User: How does an antibody hold a site where exposed aromatic rings sit among polar amides and positively charged side chains? The target is the YjbR protein from Paracoccus.

Target sequence: MSDVSPAAGALDGARAAWDCLQSVALPAGWRRDLTENGFIQHDLRFYHGDDWMFSAVMNQGWVLWYSRRPAIRAGLVDPAAMLDAFPDARWKDKGEVKLRLSDESQAQAVWDWTMGR

Starting antibody Fv: VH: EVQLVESGGGLVQPGGSLRLSCAASGFAFALFYMNWVRQAPGKGLEWVGEIRTILIDYTTHYAESVKGRFTISRDDSKNSLYLQMNSLKTEDTAVYYCARGDPGDGGSDFYGYGFDPWGQGTTVTVSS VL: DIVMTQTPLSLSVTPGQPASISCKSSQSSLYPDEDLDVNWVLQKPGQSPQRLIYETSKRASGVPDRFSGSGSGTDFTLKISRVEAEDVGVYYCMQYEGPRTFGQGTKLEIK

Backbone model:
């Protein structure tokens, strides 16, 4: 997380990461839903069945990729393995993992790591 | 050296209007959500509202107690935050603080760093 | 709105002794499979509020390690392991899910 201005061009990279996640092909039984209501704006939610597995949340210089407890319980994300694969990831106390994506390459990488095994 | 300085407080009659300003320096103002918080004499803190960034169209949210009467705006070119207060009531009497909120990291509802820094406050007195 | 209730509302502590402040929310997180988080804020006499703890347990920059935050669900705690004279002031918890709401404050004084 950053308390300072993003680098020049960081907003363009964040936009590209967002566009990537908005367009990735979904496996059968998955859906993607943009939530624009309430206090959380630009929250792209990824569901498997009724389970809300991931969020991609747009902000000023990155996309926040949030791996929720259902994804961890289902074995899609092992938090320790994610921290090894993505050193900038942050692990919350209950196993959720947050990762900042600053460009398209990072967005594709986390998607492929998670879903395209 | 991050600073927030409020101004524009004063004495106003019930039903009147007042506009507060907050000048920001030492950080990239345009990249942060900004907030107003007030404190009535001898009372605790009460959140007034927030304004978000241009990325999400400067969306605003307000406490129920001020909805329809108060409007938050910002001018990123001037590093300034504003609070327009209309139809003022005696219960609006308070010290008003501006406070820097989250850097847009998924909204304050999930990932809040809270408010840091706070300004010194400006006093609004609504009295006949 | 989520109501935050602090106890006690007032503390009088001998220097060097511990202090503990409780903050309870009226409900848990609005989102499935999420927990509420709280901030802790200190307002020293005659000063503006300052951030102490964010995300329930993370100390803000410059905050001494004698301050610690903990909690989950609806129950949150701020602890000061050894109270010092400069810790005097009013402590507020705040939740930030939806409209931000503060607890009533806990006034800490030195005996």
């Amino acid at each position: 997380m950053s308390d300072v201005s993003p680098a020049a061009g960081a907003l363009d990279g964040a936009r590209a990461a967002w566009d990537c996640l908005q367009s990735v092909a979904l496996p059968a039984g998955w859906r993607r839903d943009l939530t624009e209501n309430g206090f959380i704006q630009h929250d792209l939610r990824f569901y498997h069945g009724d389970d809300w597995m991931f969020s991609a949340v747009m902000n000023q210089g990155w996309v926040l990729w949030y791996s929720r407890r259902p994804a961890i319980r289902a074995g899609l994300v092992d938090p320790a393995a994610m921290l090894d694969a993505f050193p900038d990831a942050r692990w919350k106390d209950k196993g959720e993992v947050k990762l900042r994506l600053s460009d398209e390459s990072q967005a594709q990488a986390v998607w492929d790591w998670t879903m395209g095994r | 050296e991050v600073q927030l300085v409020e101004s524009g407080g004063g004495l106003v009659q019930p039903g009147g209007s007042l506009r507060l300003s907050c000048a920001a320096s030492g950080f990239a103002f345009a990249l942060f959500y900004m907030n107003w918080v007030r404190q009535a004499p001898g009372k605790g803190l009460e959140w007034v509202g927030e304004i978000r960034t241009i990325l999400i169209d400067y969306t605003t949210h307000y406490a129920e107690s001020v909805k329809g009467r108060f409007t938050i705006s910002r001018d990123d070119s001037k590093n300034s935050l504003y609070l327009q207060m209309n139809s003022l009531k005696t219960e609006d009497t308070a010290v008003y603080y501006c406070a820097r909120g989250d850097p847009g990291d998924g909204g304050s509802d999930f990932y809040g760093y809270g408010f840091d820094p706070w300004g010194q406050g400006t006093t609004v007195t609504v009295s006949s | 709105d989520i109501v935050m209730t602090q106890t006690p509302l007032s503390l009088s502590v001998t220097p060097g002794q511990p202090a503990s402040i409780s903050c309870k929310s009226s409900q848990s997180s609005l989102y499935p499979d999420e927990d509420l988080d709280v901030n802790w804020v200190l307002q020293k006499p005659g000063q503006s509020p300052q951030r102490l703890i964010y995300e329930t347990s993370k100390r803000a920059s410059g905050v001494p390690d004698r301050f610690s935050g903990s909690g989950s669900g609806t129950d949150f705690t701020l602890k000061i392991s050894r109270v010092e004279a400069e810790d005097v002031g009013v402590y507020y918890c705040m939740q930030y899910e939806g409209p931000r709401t503060f607890g009533q404050g806990t006034k800490l004084e030195i005996k």

Expert: It has to cover the greasy surfaces while finding partners for the polar groups it takes out of water. All structures and binding outcomes here come from computed models of the complex, with nothing measured. Numbering is sequential along each chain; antibody residues are marked heavy or light, and the rest are the target's.

User: Light Tyr31 rests against Ile40 and Trp52. Does light Tyr31Met improve predicted binding, or is it a liability?

Expert: It's a severe liability, leaving no reliable pose. A flexible thioether probably cannot replace the broad phenol ring on this patch.

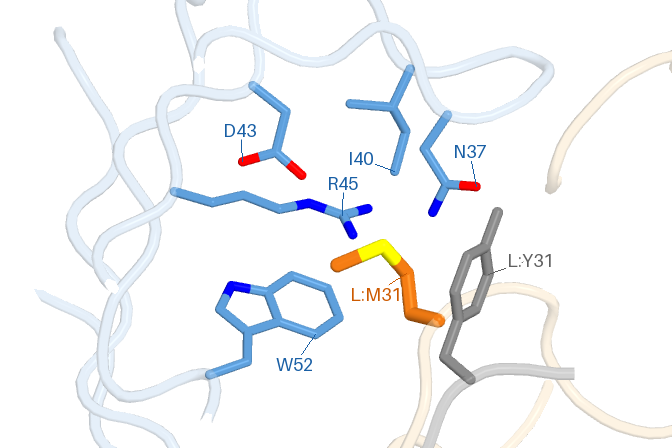
Light Tyr31Met near target Ile40 and Trp52, with the old side chain gray, the new one orange and target residues blue. Throughout, dashed lines are the polar contacts of just the one model drawn; the text goes by what most predictions agree on, which may be fewer bonds.

User: Heavy Gly106 grazes Ile40, Val57 and Asn59. How would you classify heavy Gly106Met together with light Tyr31Phe?

Expert: Strongly detrimental to predicted affinity. The complex has no dependable arrangement. Methionine may crowd the loop, or the tyrosine hydroxyl may matter; this mutant cannot separate the two.

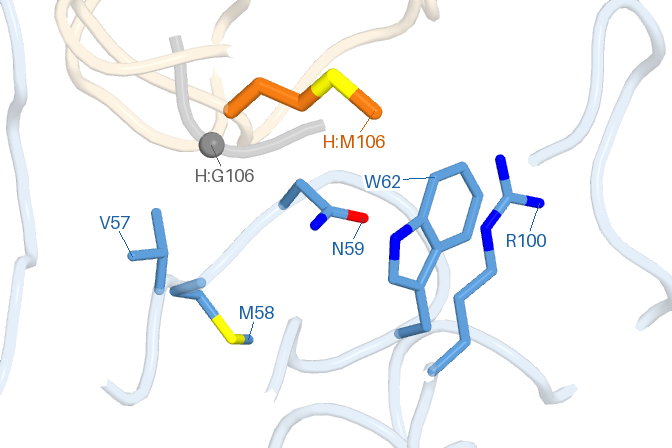
Heavy Gly106Met, laid onto the earlier pose, near target Val57, Asn59 and Trp62.

User: Light Glu34 hydrogen-bonds to Tyr66 and pairs with Arg68, though close to Glu96. Light Gly98 skims Phe39. Do light Glu34Arg and Gly98Ser improve complementarity?

Expert: No, modelled binding worsens greatly, and no clear pose emerges. Putting a positive charge beside Arg68 is a plausible cause, although the serine may contribute.

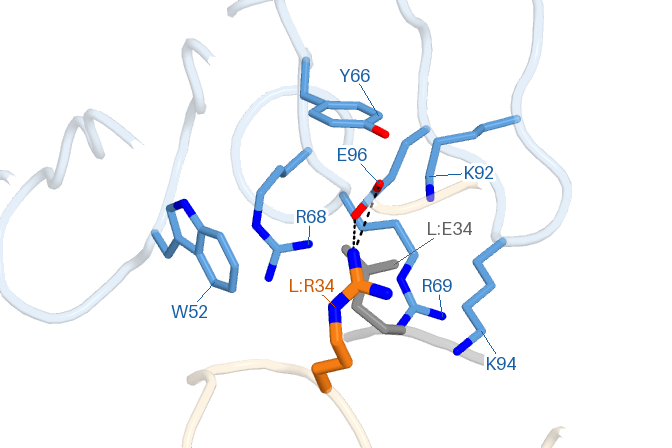
Light Glu34Arg near target Tyr66, Arg68 and Glu96.

User: Light Asp37 forms a salt bridge with Lys92. Would switching to light Asp37Gly improve our hit?

Expert: No, it's a major predicted setback, with the antibody's placement uncertain. Glycine removes the charge partner for Lys92 and may also loosen the loop.

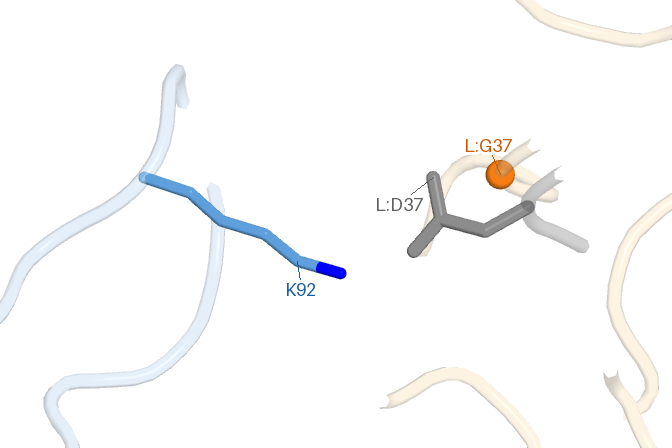
Light Asp37Gly beside target Lys92.

User: Heavy Leu31 touches Ser5, Pro6 and Gln60, while heavy Phe32 has no steady partner. Do heavy Leu31Gln and Phe32His help or hurt?

Expert: They hurt predicted binding badly. There is no trustworthy pose to inspect, but making both side chains more polar may weaken hydrophobic packing.

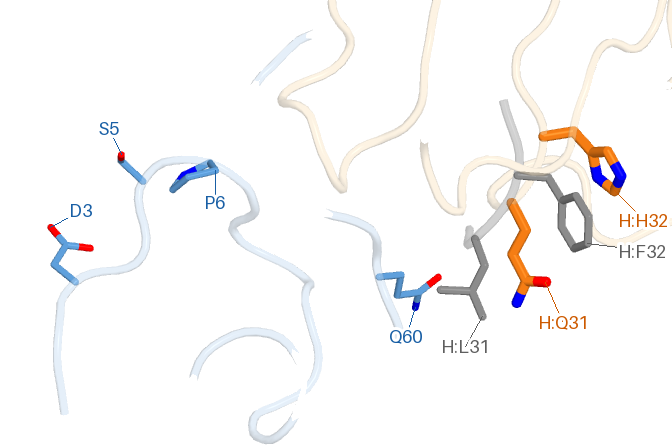
Heavy Leu31Gln and Phe32His near target Ser5, Pro6 and Gln60.

User: Heavy Tyr111 lies against Leu64 and Lys98, and light Asp37 pairs with Lys92. Is heavy Tyr111Gly with light Asp37Glu enhancing, neutral or detrimental?

Expert: Strongly enhancing for computed affinity, so this mutant replaces the start as the working design. Light Glu37 keeps the salt bridge, and heavy Gly111 makes no lasting contact. The antibody shifts, bringing heavy Leu31, Ile54 and Leu55 onto the helix residue Leu11, while heavy Thr53 leaves Gln60 and heavy Arg52 loses its packing with Phe39. Removing the ring may permit this seating, though the longer acid could also help.

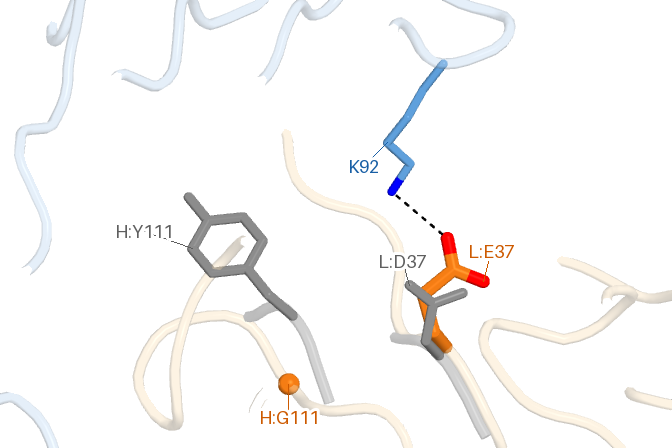
Heavy Tyr111Gly and light Asp37Glu with target Lys92, the old binder laid onto the new pose.

User: With heavy Gly111 holding nothing, does restoring the ring through heavy Gly111Tyr improve the fit?

Expert: No, predicted binding falls sharply. The tyrosine finds no stable contact, and the pose moves: heavy Arg52 regains its Phe39 packing, but heavy Ile54 and Leu55 leave Leu11, and heavy Ile56 leaves Met58. Since light Glu37 stays, this isolates the value of glycine, which probably gives the antibody room to settle.

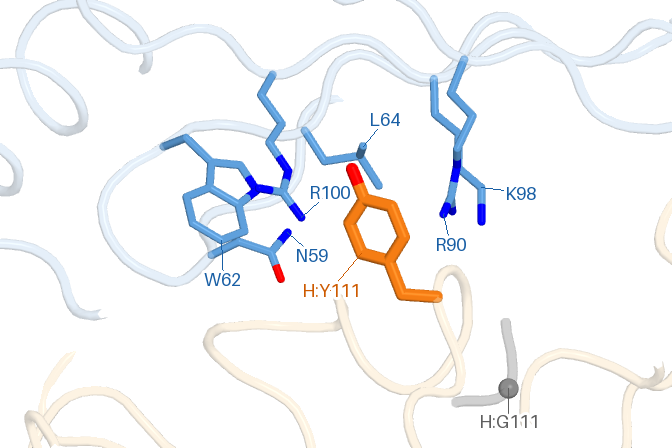
Heavy Gly111Tyr near target Trp62, Leu64 and Lys98, the old binder laid onto the new pose.

User: Light Glu55 only brushes Arg90 and Lys92. Would light Glu55Leu improve on the working design?

Expert: No, it's a large setback in the model, with no convincing pose. Such faint contacts don't explain that, though longer-range attraction to the basic residues might.

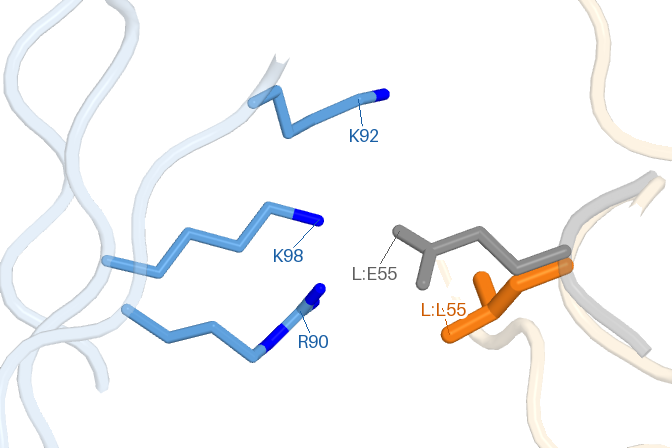
Light Glu55Leu, laid onto the earlier pose, near target Arg90, Lys92 and Lys98.

User: Heavy Phe32 now leans on Gln60. Is heavy Phe32His alone an asset or a liability?

Expert: It improves predicted binding and joins the working design. Histidine hardly reaches Gln60, but heavy Tyr33 hydrogen-bonds to the Asn59 backbone, the heavy Gly107 backbone bonds to Lys98, and heavy Leu55 meets Arg15. Heavy Pro103, Asp105 and Asp109 lose some packing. The smaller ring may let its neighbours adjust. This casts suspicion on heavy Leu31Gln in the earlier pair, although the background differs.

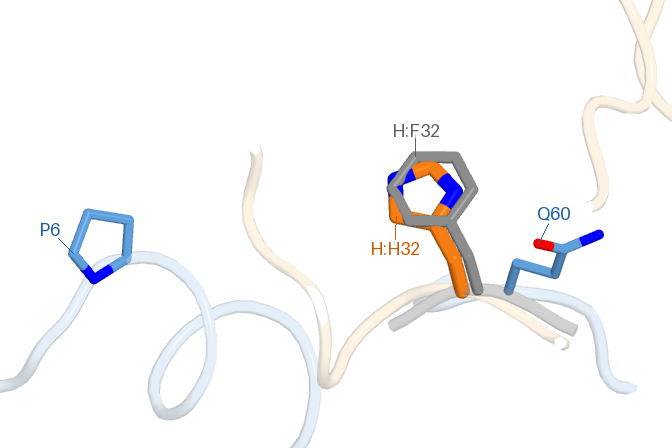
Heavy Phe32His near target Pro6 and Gln60.

User: Heavy Tyr33 bonds to the Asn59 backbone and contacts Gln60, while heavy Thr53 lacks a regular partner. How do heavy Tyr33Phe and Thr53Asn rate for affinity?

Expert: Enhancing, by prediction, and both are carried forward. Heavy Phe33 packs against Asn59 and Gln60 and retains its backbone bond to Gln60, while heavy Asn53 takes over bonding to the Asn59 backbone. Heavy Ile56 gains Gln41 and heavy Gly101 bonds to Gln60, though light Asp33 loses its bond to Arg69 and light Arg100 leaves Phe39. The pair seems to divide tyrosine's work between a ring and an amide, so neither earns the credit alone.

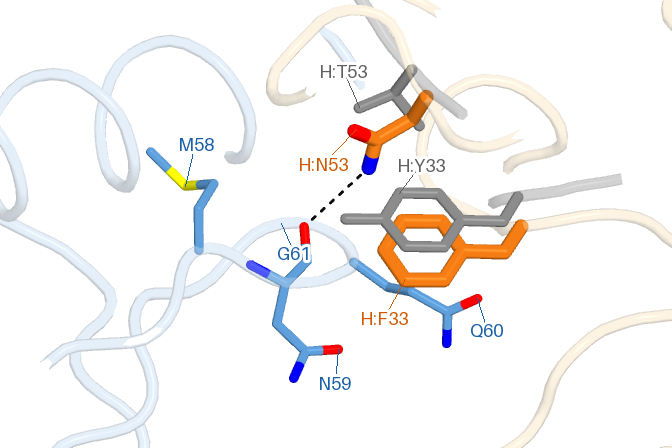
Heavy Tyr33Phe and Thr53Asn near target Asn59 and Gln60.

User: Heavy Thr59 sits against Gln41, and light Gly98 skims Phe39. Do heavy Thr59Leu and light Gly98Phe improve complementarity?

Expert: No, computed binding is much worse. Leucine keeps the Gln41 contact and the new ring reaches Phe39, but heavy Trp47 loses Phe39, and heavy Arg52 and His61 lose their bonds to that target loop's backbone. The added bulk probably displaces the loop's existing partners.

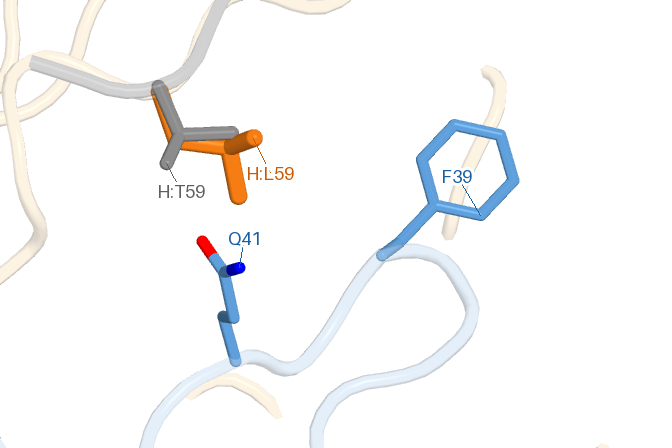
Heavy Thr59Leu near target Phe39 and Gln41.

User: The heavy Gly104 backbone hydrogen-bonds to Arg100, and heavy Ser108 bonds to Asn59. Would heavy Gly104Asp with Ser108Asp be a step forward?

Expert: No, it's a lateral move in predicted binding, and the working design stays. Both bonds go, and the new acids only graze the target, near Arg90, Arg100, Leu64 and Lys98. Light Glu55 gains a salt bridge to Arg90, but positive light Lys58 also approaches that arginine. Gains and losses appear to cancel.

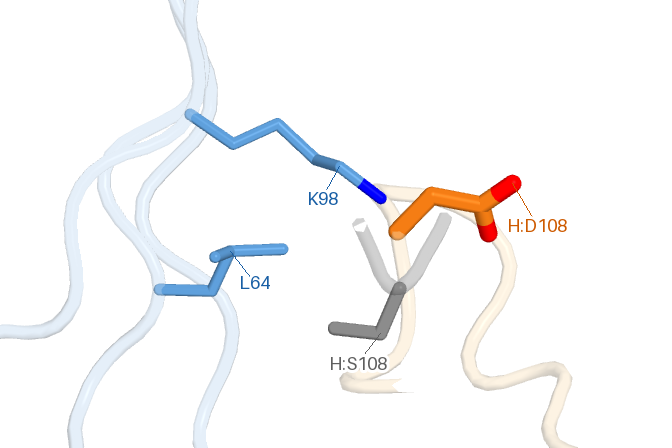
Heavy Ser108Asp near target Leu64 and Lys98, the old binder laid onto the new pose.

User: Light Asp33 pairs with Arg68 and Arg73 and touches Pro70; light Glu34 holds Tyr66 and Arg68. Do light Asp33Gln and Glu34Val aid binding or hinder it?

Expert: They hinder it in the model. Glutamine makes backbone hydrogen bonds with Arg68 and Arg69, but valine scarcely reaches them. The salt bridges and the bond to Tyr66 vanish, and light Pro32 loses Trp52 and Arg68. Neutral side chains seem a poorer match for this arginine cluster.

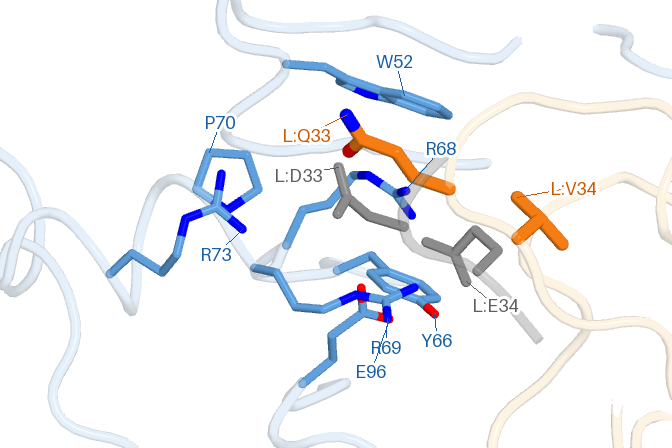
Light Asp33Gln and Glu34Val near target Tyr66, Arg68, Arg69 and Arg73.

User: Heavy Phe110 nestles among Ile40, Trp52, Ser55 and Tyr66, and heavy Gly104 bonds to Arg100. How would you classify heavy Gly104Asp with Phe110Met?

Expert: Neutral for expected affinity, so neither change is kept. Methionine holds the same partners except Ser55, suggesting that a flexible hydrophobe can serve here. Heavy Asp104 loses the Arg100 bond, while the heavy Pro103 backbone gains one.

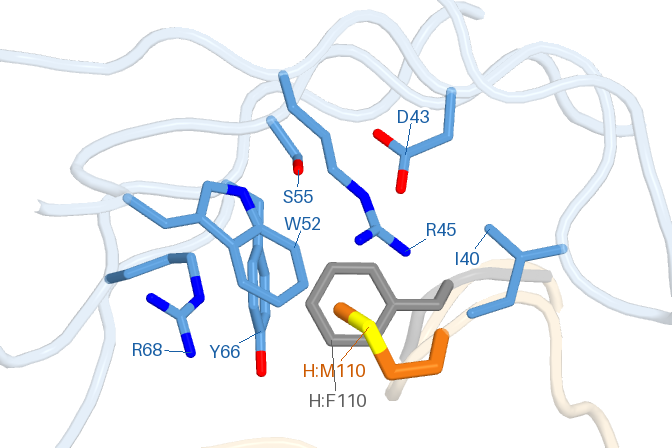
Heavy Phe110Met near target Ile40, Trp52, Ser55 and Tyr66.

User: Heavy His32 is at the fringe of Gln60, as light Gly98 is of Phe39. Do heavy His32Glu and light Gly98Trp make a better match?

Expert: No, predicted binding drops steeply. Glutamate remains marginal at Gln60, and heavy Phe33 loses its backbone bond there. Tryptophan contacts Phe39, but light Pro99 loses it. Crowding is again plausible, though the acid may share the blame.

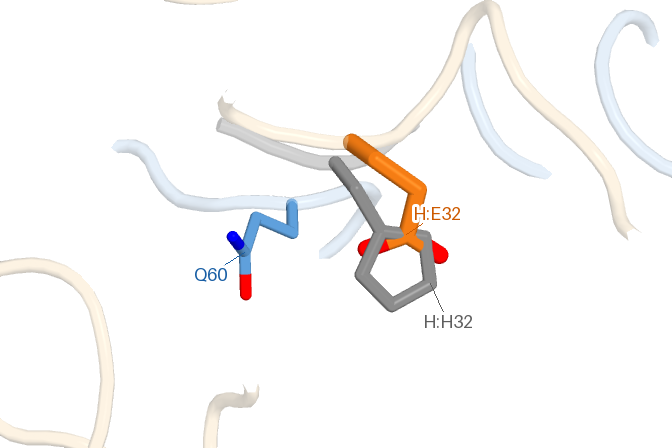
Heavy His32Glu beside target Gln60.

User: Which design ranks highest overall?

Expert: The one with heavy Phe32His, Tyr33Phe, Thr53Asn and Tyr111Gly plus light Asp37Glu. Its interface is confidently modelled, and its predicted binding is far better than the start's.

Its sequence: VH: EVQLVESGGGLVQPGGSLRLSCAASGFAFALHFMNWVRQAPGKGLEWVGEIRNILIDYTTHYAESVKGRFTISRDDSKNSLYLQMNSLKTEDTAVYYCARGDPGDGGSDFGGYGFDPWGQGTTVTVSS VL: DIVMTQTPLSLSVTPGQPASISCKSSQSSLYPDEDLEVNWVLQKPGQSPQRLIYETSKRASGVPDRFSGSGSGTDFTLKISRVEAEDVGVYYCMQYEGPRTFGQGTKLEIK

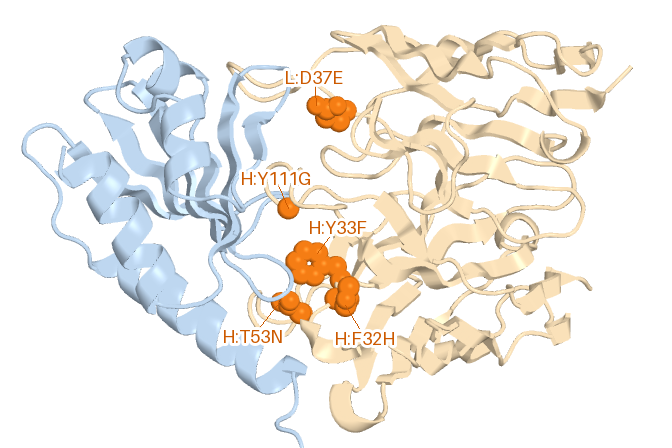
The final complex, with the target pale blue, the binder pale orange and side chains that differ from the start as orange spheres.

User: What does this target want from a binder?

Expert: The predictions favor aliphatic side chains at heavy 31, 54, 55 and 56 against Leu11 and Met58, and a ring at heavy 33 paired with an amide at heavy 53 for Asn59 and Gln60. The patch around Ile40 and Trp52 suits tyrosine at light 31 and a sizeable hydrophobe at heavy 110. The basic surface suits acids at light 33, 34, 35, 37 and 55, although the extra acids tried in heavy CDR3 bring no net gain.

They also favor leaving room, with glycine at heavy 111 and histidine over phenylalanine at heavy 32. Avoid stripping the light chain's acids or putting tyrosine at heavy 111. Be wary of enlarging light Gly98, though it changes only in paired mutants: Phe39 is already held by heavy Trp47, Arg52 and His61 and light Pro99.